# Mutating a nanobody against a Deinococcus MPN domain

The target is an MPN domain-containing protein from Deinococcus, possibly just one domain of it.

Target sequence: MILRIPEVLWKELWSHAFRDAPRECVGLLAGNGNLVQAVYPLINVAHDPTRQYFADPQRLVRAMKVMQSEGMELLGIYHSHPNGPSVPSMTDVRNAEYDVPYLILNLRDAEVGAYLLPSKEQVDVQVA

Starting nanobody, the initial reference (both chains are numbered sequentially): QVQLQESGGGLVQAGGSLRLSCAASGNIFSIFINGWYRQAPGKERELVASITDDGSTNYADSVKGRFTISRDNAKNTVYLQMNSLKPEDTAVYYCAALSPDPDDTTRRRVKAKFYWGQGTQVTVSS

In silico complex, binder last:
């Protein structure tokens, strides 16, 4: 599986992650097939947002509705690790609810890893 | 190839101020995020402040209200104004720039590219 992200949206992911640091950011990737066409930044309302993420449910529902109205589907979920690493934590694995790639932006090393959860199978990402 | 050069570090009394500068040269058009990091002896490097293309800024909690990041695009220079300095702010400060680096279609590990300055020492005495 290869997830394709246009460079302009790729830059938006990093900008969101740096804006929220040292808090973890969270958001959605939407599009059709394997091509991301939109980024939906969400708000992290976790109790310990420097170490965890939990998307605000009202923002999540609103984003899903807009996505559907624009003829798009959920293609991925992203969050950041301000201090690394680029791999999912045990908490990330336990809390994964969607059958799409989970992208982890490692701000310390400027790397992105993408995984199916809970298996941790790595997903290929291409920036175009 | 981006080169970054810090200046403005030094020794200052607690409660004092310093202004760090980071001049950028080379292929600077690809930079879309600038930041300041610091590393105290025996500690990991941590992000202190960042500024994006649209001018949005962010700060570590430990420096909020005391430090200000800014950018002068005409001079290709990023600043960190540090006020109300504390001994715990003592560290080597590094400027950083982030640019796209999608260079490996075969590895599937997607990277942005950090460019780093050589660092400038800030020492805050009590």
């Amino acid at each position: 599986m290869i997830l394709r992200i246009p460079e302009v949206l790729w830059k938006e992911l990093w900008s969101h992650a740096f804006r929220d640091a040292p808090r973890e950011c969270v958001g959605l990737l939407a599009g059709n097939g394997n091509l991301v066409q939109a980024v939906y930044p969400l708000i992290n309302v976790a109790h310990d947002p420097t170490r965890q993420y939990f998307a605000d449910p009202q923002r999540l529902v609103r984003a899903m509705k807009v996505m559907q109205s624009e003829g798009m589907e959920l293609l991925g979920i992203y969050h950041s690790h301000p201090n690394g690493p680029s791999v999912p934590s045990m908490t990330d694995v336990r809390n994964a609810e969607y059958d799409v790639p989970y992208l982890i932006l490692n701000l310390r090393d400027a790397e992105v890893g993408a995984y199916l959860l809970p298996s941790k199978e790595q997903v290929d990402v291409q920036v175009a | 190839q981006v080169q970054l050069q810090e200046s403005g570090g030094g020794l200052v009394q607690a409660g004092g101020s310093l202004r760090l500068s980071c001049a950028a040269s080379g292929n600077i058009f690809s930079i879309f995020i600038n930041g300041w990091y610091r590393q105290a002896p025996g500690k990991e490097r941590e992000l202190v402040a960042s500024i994006t293309d649209d001018g949005s800024t962010n700060y570590a909690d430990s420096v909020k209200g005391r430090f200000t990041i800014s950018r002068d695009n005409a001079k290709n220079t990023v600043y960190l104004q540090m006020n109300s300095l504390k001994p715990e702010d003592t560290a080597v400060y590094y400027c950083a720039a982030l640019s796209p680096d999608p260079d490996d279609t075969t590895r599937r590990r997607v990277k942005a590219k950090f460019y780093w300055g050589q660092g400038t020492q800030v020492t805050v005495s009590s």

Every structure and binding outcome here is computed, not measured.

## 1. L98M, V110A, A112I

In CDR3, L98 lies against target W14 and F18, V110 against target W10 and V125, and A112 against target W14. The backbones of V110 and A112 pair with target V112 and A110, respectively.

The mutant is predicted to bind about as well, so the reference stays. M98 keeps only target F18, and I112 still touches target W14. The binder's A110 now pairs with target A110, suggesting that the loop adapts by slipping along the target strand.

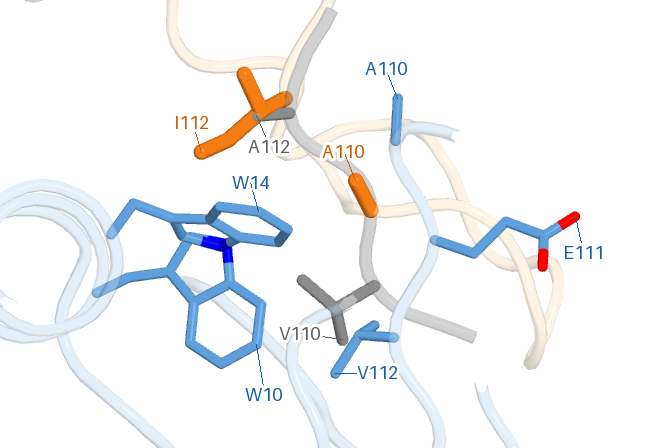
V110A and A112I near target W10, W14, A110 and V112, with the old binder laid onto the new pose, old side chains gray, new ones orange and target residues blue. The close-ups each come from a single predicted structure, whose polar contacts are dashed; the text goes by what most predictions agree on, which may be fewer bonds.

## 2. I33M, N34T, P100A, R109Y

In CDR1, I33 touches target W14 and F18, while N34 has no lasting partner. P100 rests on target E7 and K11, and R109 forms a salt bridge with target E111.

In the prediction, this looks like a worse binder than the reference. No reliable pose emerges. A more flexible side chain against the aromatic pair could be costly, but any of the mutations may contribute.

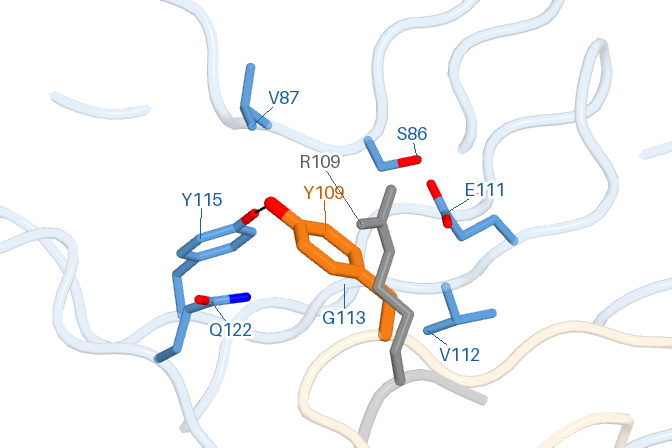
R109Y near target E111, Y115 and Q122.

## 3. I33F, S56Y, R109N, V110I

I33 and V110 sit on the target's hydrophobic surface, S56 in CDR2 touches target R19, and R109 pairs with target E111.

These mutations make predicted binding weaker, and the docking becomes uncertain. Positions 33, 56 and 110 all gain bulk, so crowding is plausible, though unconfirmed.

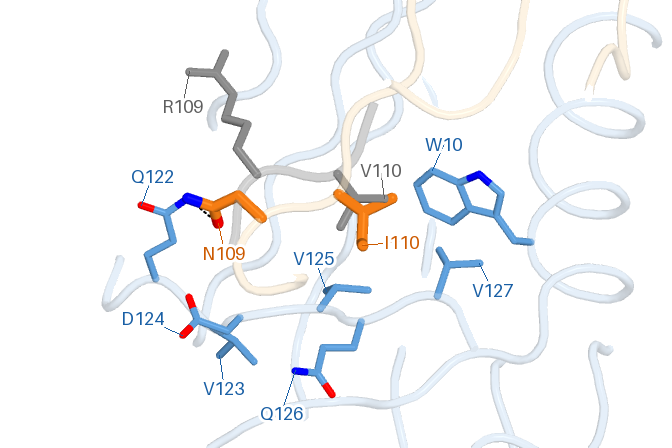
V110I and R109N near target W10, Q122 and V125.

## 4. F32E, R108K, K111M, A112V

F32 covers target K11 and W14, and binder R108 only grazes target D124 to Q126. K111 forms a salt bridge with target E111, and A112 touches target W14.

Carrying these mutations, the nanobody is expected to bind far more weakly, and it cannot be placed reliably. Putting a carboxylate on a hydrophobic patch while removing the lysine's charge may explain this.

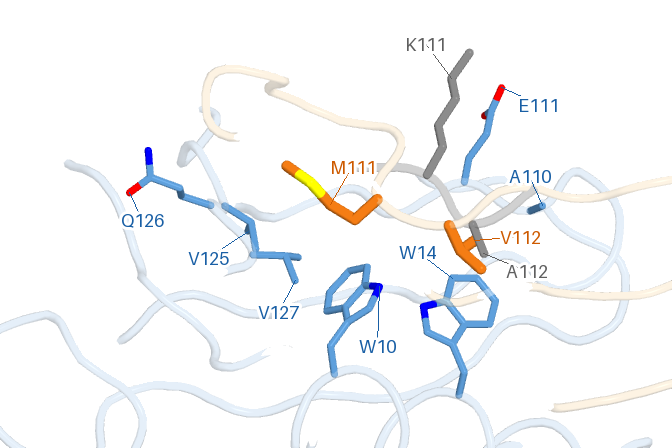
A112V and K111M near target W10, W14 and E111.

## 5. S56K, L98F, R109G

S56 meets target R19, L98 meets target W14 and F18, and R109 offsets the charge of target E111.

Between reference and mutant, the prediction favors neither. F98 keeps both aromatic partners and reaches target A110, although binder A112 leaves target W14. K56 brings like charge near target R19, and G109 loses the salt bridge. That bridge appears dispensable here, unless the new packing compensates.

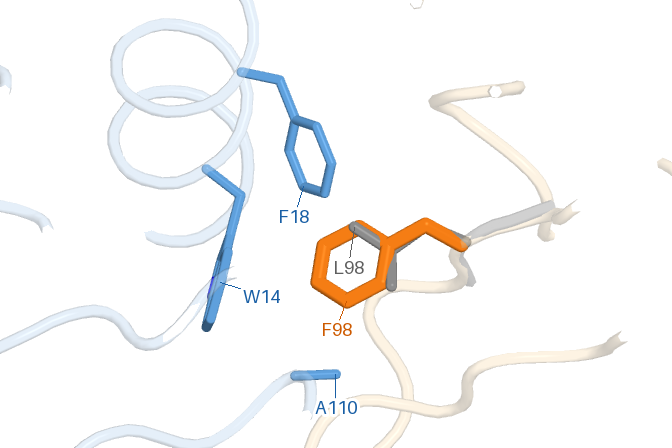
L98F beside target W14, F18 and A110.

## 6. S50T, S56R, P100T, R108F

S50 brushes target F18, S56 touches target R19, P100 lies on target E7 and K11, and binder R108 skims the target's last strand.

The mutant binds about as well in the model, and the reference is unchanged. T50 rests on target F18, T100 adds a hydrogen bond to target E7, and F108 finds target Q122. Repulsion between R56 and target R19 may cancel these gains.

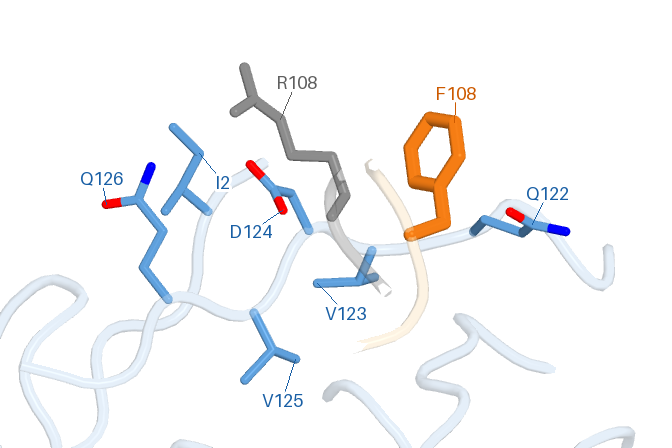
R108F near target Q122, D124 and Q126.

## 7. F32R, K111R, F114L

F32 touches target K11 and W14, and K111 pairs with target E111. F114, late in CDR3, spans target F18, L107, D109 and A110.

The computed result looks neither better nor worse than the reference. R111 preserves the salt bridge, R32 has no stable contact, and L114 keeps only target D109 and A110. New hydrogen bonds from framework Y37 and L47 to target L107 and N83 may offset the lost packing.

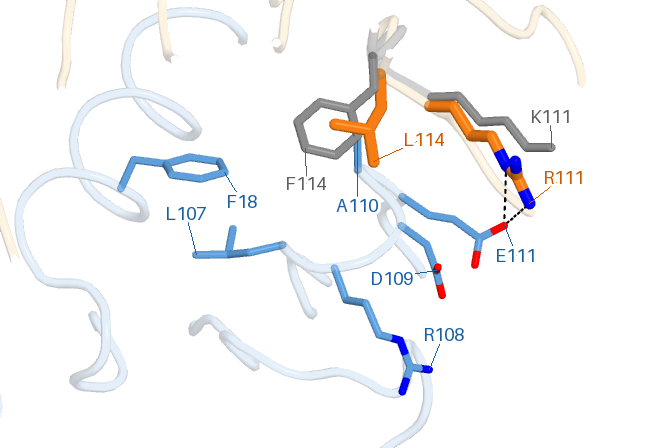
F114L and K111R near target F18, D109, A110 and E111.

## 8. N58Y, P100E, T105S, K111I

N58 in CDR2 hydrogen-bonds to the backbone of target F18 and A21. P100 touches target E7 and K11, T105 has no consistent partner, and K111 pairs with target E111.

The mutations weaken predicted binding and leave the pose unresolved. Tyrosine probably cannot reproduce the short amide's hydrogen bonds, isoleucine cannot form a salt bridge, and E100 may repel target E7.

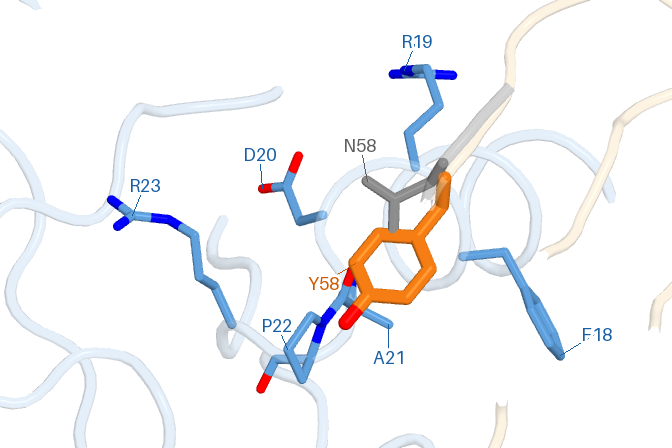
N58Y near target F18, R19 and A21, with the mutant laid onto the reference pose.

## 9. S56L, L98E, P100L

All these positions face one target helix: S56 at its R19, L98 at its W14 and F18, and P100 at its E7 and K11.

With these mutations, the nanobody is expected to be a far weaker binder. No dependable complex emerges. My main suspect is E98, which would bury a charge against aromatic rings.

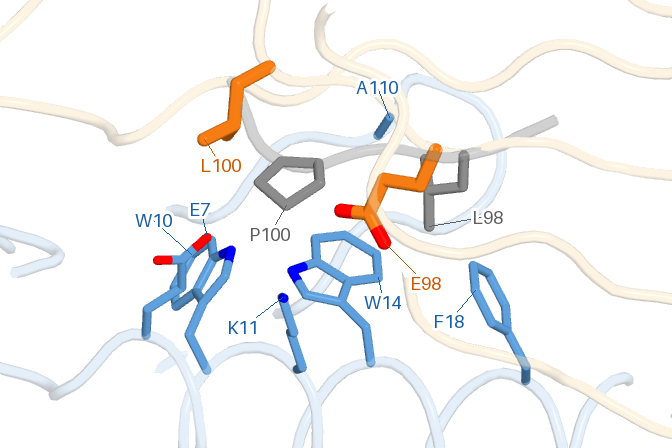
L98E and P100L near target E7, K11, W14 and F18.

## 10. F32Y, L98V, F114H

F32 and L98 share target W14, while L98 and F114 share target F18.

Of the two designs, the reference is the better predicted binder. The mutant's placement is uncertain. A shorter side chain at 98 and more polar rings at 32 and 114 may together loosen this hydrophobic cluster.

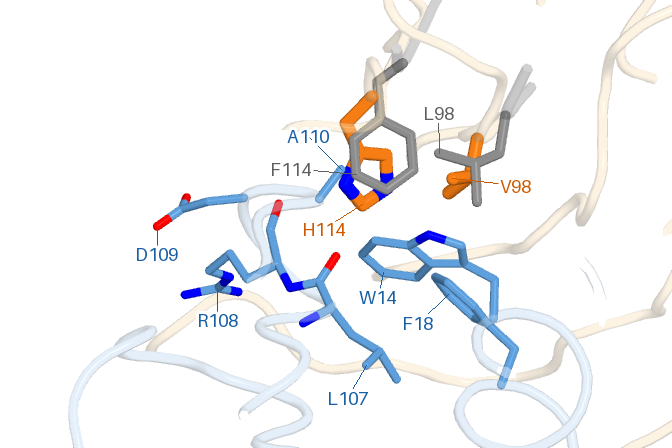
F114H and L98V near target W14, F18 and A110.

## 11. F32I, S50N, L98I, A112V

F32, L98 and A112 all touch target W14, and S50 sits at the edge of target F18.

The mutant is predicted to bind far worse, with no trustworthy pose. Several β-branched side chains may fit poorly together around the tryptophan. Branching at 112 alone is an unlikely explanation, since mutant 1 tolerates isoleucine there.

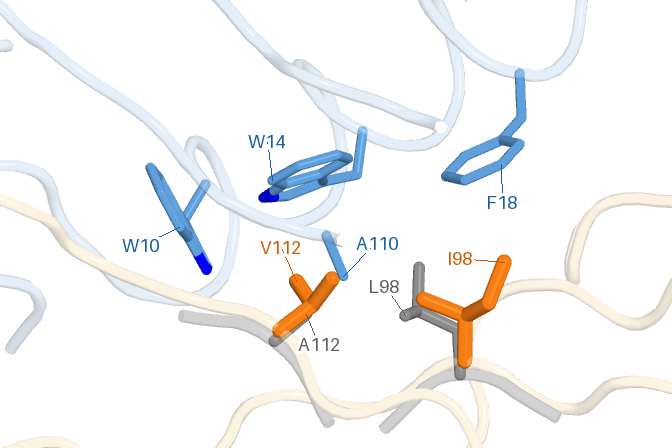
A112V and L98I near target W10, W14 and F18.

## 12. T52V, P100L, R108K, F114M

T52 in CDR2 touches target S15, and P100 touches target E7 and K11. Binder R108 is only loosely engaged, while F114 lies between target F18 and the target's L107 to A110 segment.

This looks like a far better binder in the prediction, and it becomes the reference. V52 and L100 keep the old partners, K108 makes no lasting contact, and M114 retains only target A110. Binder D53 gains a salt bridge to target K11, while L98 leaves target F18. These contacts do not readily explain so large a gain.

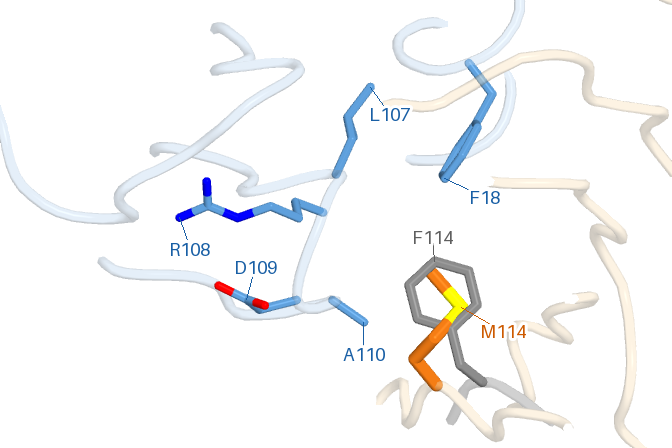
F114M near target F18, L107, D109 and A110.

## 13. I28T, D53S, M114F

I28 in CDR1 has no regular target contact, D53 pairs with target K11, and M114 touches target A110.

The mutations make computed binding weaker, so mutant 12 remains the reference. Neither T28 nor S53 engages the target. F114 touches target D109 and A110, and N58 trades its hydrogen bond to target F18 for one to target R19. The lost salt bridge or the restored ring could be responsible.

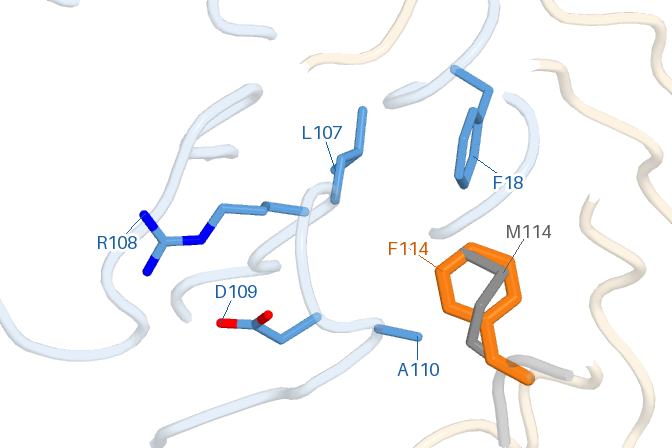
M114F near target F18, D109 and A110.

## 14. F32V, I33L, N58T, L98F

F32, I33 and L98 cluster on target W14, and N58 holds the backbone of target F18 and A21.

So mutated, the nanobody is expected to bind far more weakly, and its pose is undetermined. Mutant 5 tolerates F98, so the reshaped CDR1 or missing amide seems likelier to matter, although the background differs.

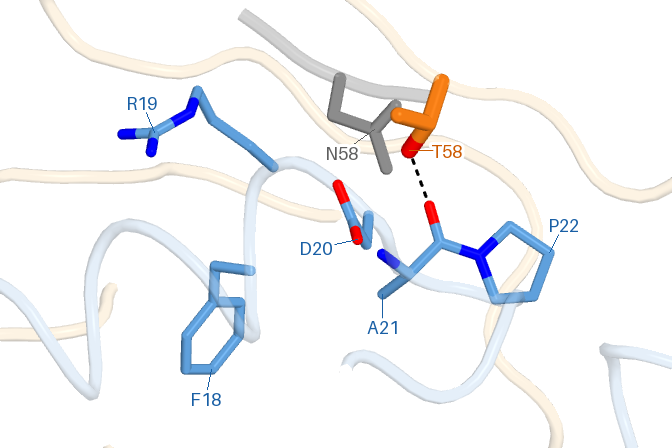
N58T near target F18, R19 and A21.

## 15. F32Y, D53L, M114H

F32 rests on target K11 and W14, D53 pairs with target K11, and M114 touches target A110.

Of the two, the reference is by far the better predicted binder. Y32 hydrogen-bonds to target S15 but leaves target W14, and L53 loses the salt bridge. H114 hydrogen-bonds to the backbone of target L107 and R108. These polar contacts apparently fail to repay the losses.

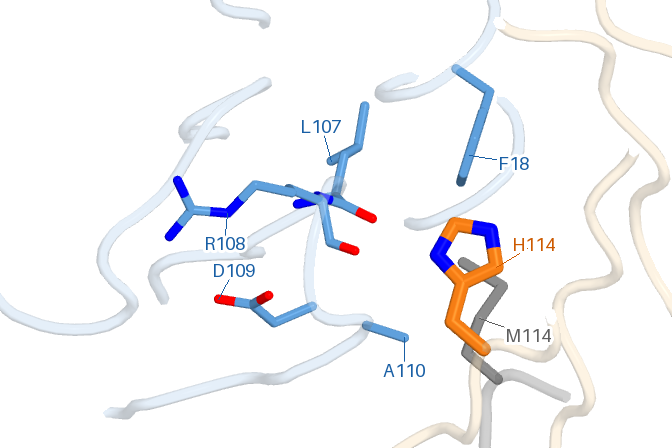
M114H near target L107, R108 and A110.

## 16. D53F, L98P, V110G

In this reference, D53 pairs with target K11, L98 touches target W14, and V110 has no persistent contact.

The mutant is modelled as binding far worse, without a credible pose. Proline removes a backbone NH at the base of CDR3 and glycine adds flexibility, so the loop may lose its shape.

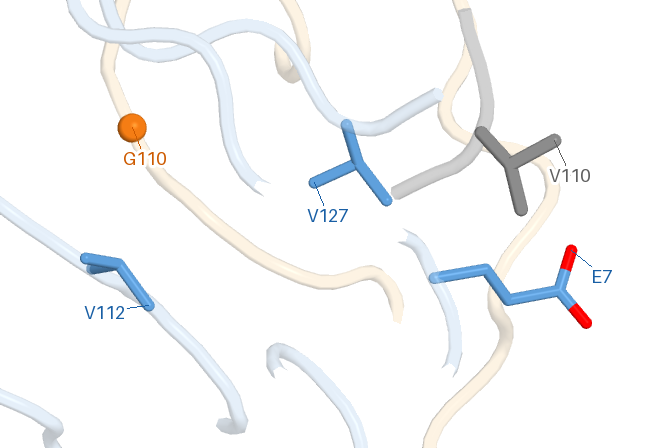
V110G near target E7, V112 and V127, with the mutant laid onto the reference pose.

## 17. N34M, L100P, T106V

Neither N34 nor T106 holds the target consistently, while L100 lies on target E7 and K11.

This looks like a far better binder by prediction, and it becomes the reference. The pose shifts. V106 settles against target I2, D124 and Q126, the restored P100 adds a backbone hydrogen bond to target W10, and P102 reaches target E7. M34 stays unengaged. Better seating of CDR3 may explain the gain, which comes despite losing the salt bridge from D53 to target K11.

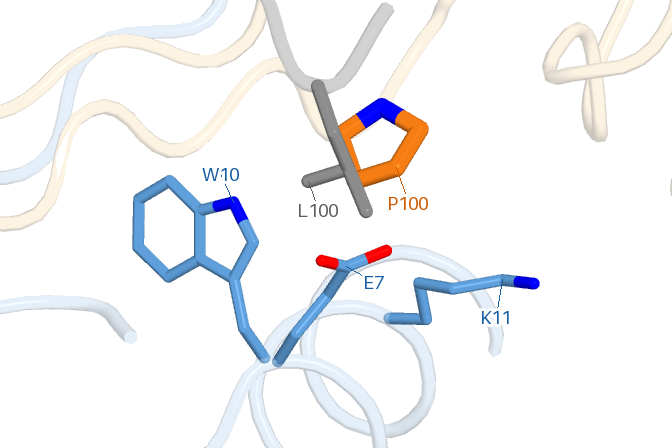
L100P near target E7, W10 and K11.

## 18. F32R, P100G, V106S

F32 covers target K11 and W14, P100 rests on target E7 and K11, and V106 lies against target I2, D124 and Q126.

The mutations make predicted binding weaker, and the reference stays. G100 keeps only its backbone bond to target W10, S106 disengages, and binder D104 releases target Q126 and V127. R32 puts like charge near target K11, but mutant 7 tolerates it, so I suspect the loosened CDR3 more.

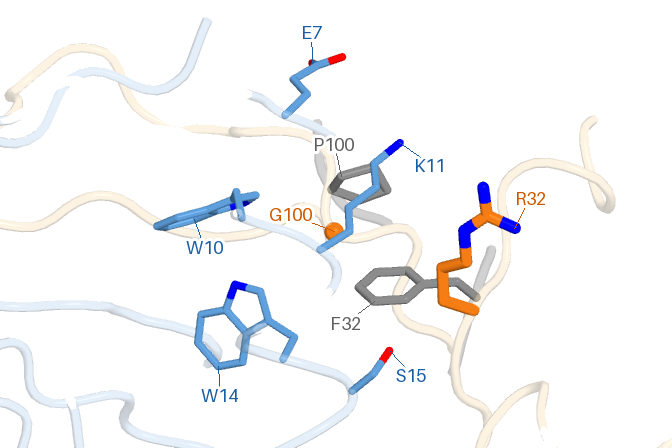
P100G and F32R near target E7, W10, K11 and W14.

## The final design

Mutant 17 is the best overall, predicted to bind far better than the start and with a confidently modelled interface. It carries N34M, T52V, T106V, R108K and F114M, none of them tested alone.

Final sequence: QVQLQESGGGLVQAGGSLRLSCAASGNIFSIFIMGWYRQAPGKERELVASIVDDGSTNYADSVKGRFTISRDNAKNTVYLQMNSLKPEDTAVYYCAALSPDPDDTVRKRVKAKMYWGQGTQVTVSS

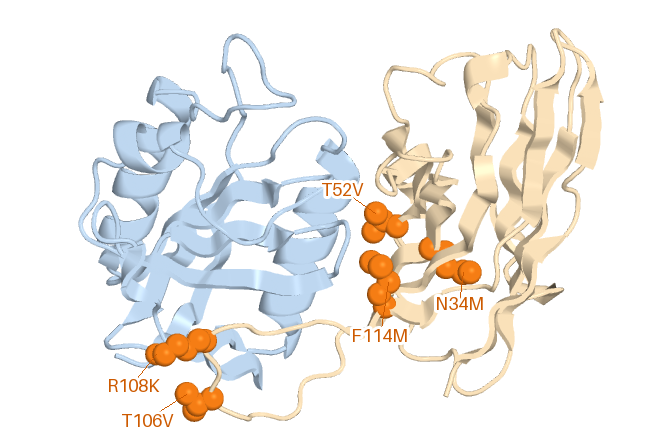
The final complex, with the target pale blue, the binder pale orange and side chains that differ from the start as orange spheres.

## What the target wants

The predictions favor hydrophobic cover for target W14 and F18, supplied by binder F32, I33 and L98, with V52 and M114 nearby. They also favor a short amide at binder 58 for the target backbone.

The other main anchor is CDR3, where the backbones of D104, R107, V110 and A112 pair with the target's strands. Compact nonpolar side chains at binder 100, 106, 110 and 112 suit this surface. Around it, binder K108, R109 and R45 complement target D124, E111 and D109, while binder E44 and D54 meet target R108 and R19. A basic residue is also favored at binder 111.

Since the mutations come in groups, the warnings are tentative. The predictions argue against acidic residues at binder 32 or 98, replacing I33 or N58, histidine at 114, and proline at 98. Extra hydrogen bonds or contacts do not by themselves improve predicted binding.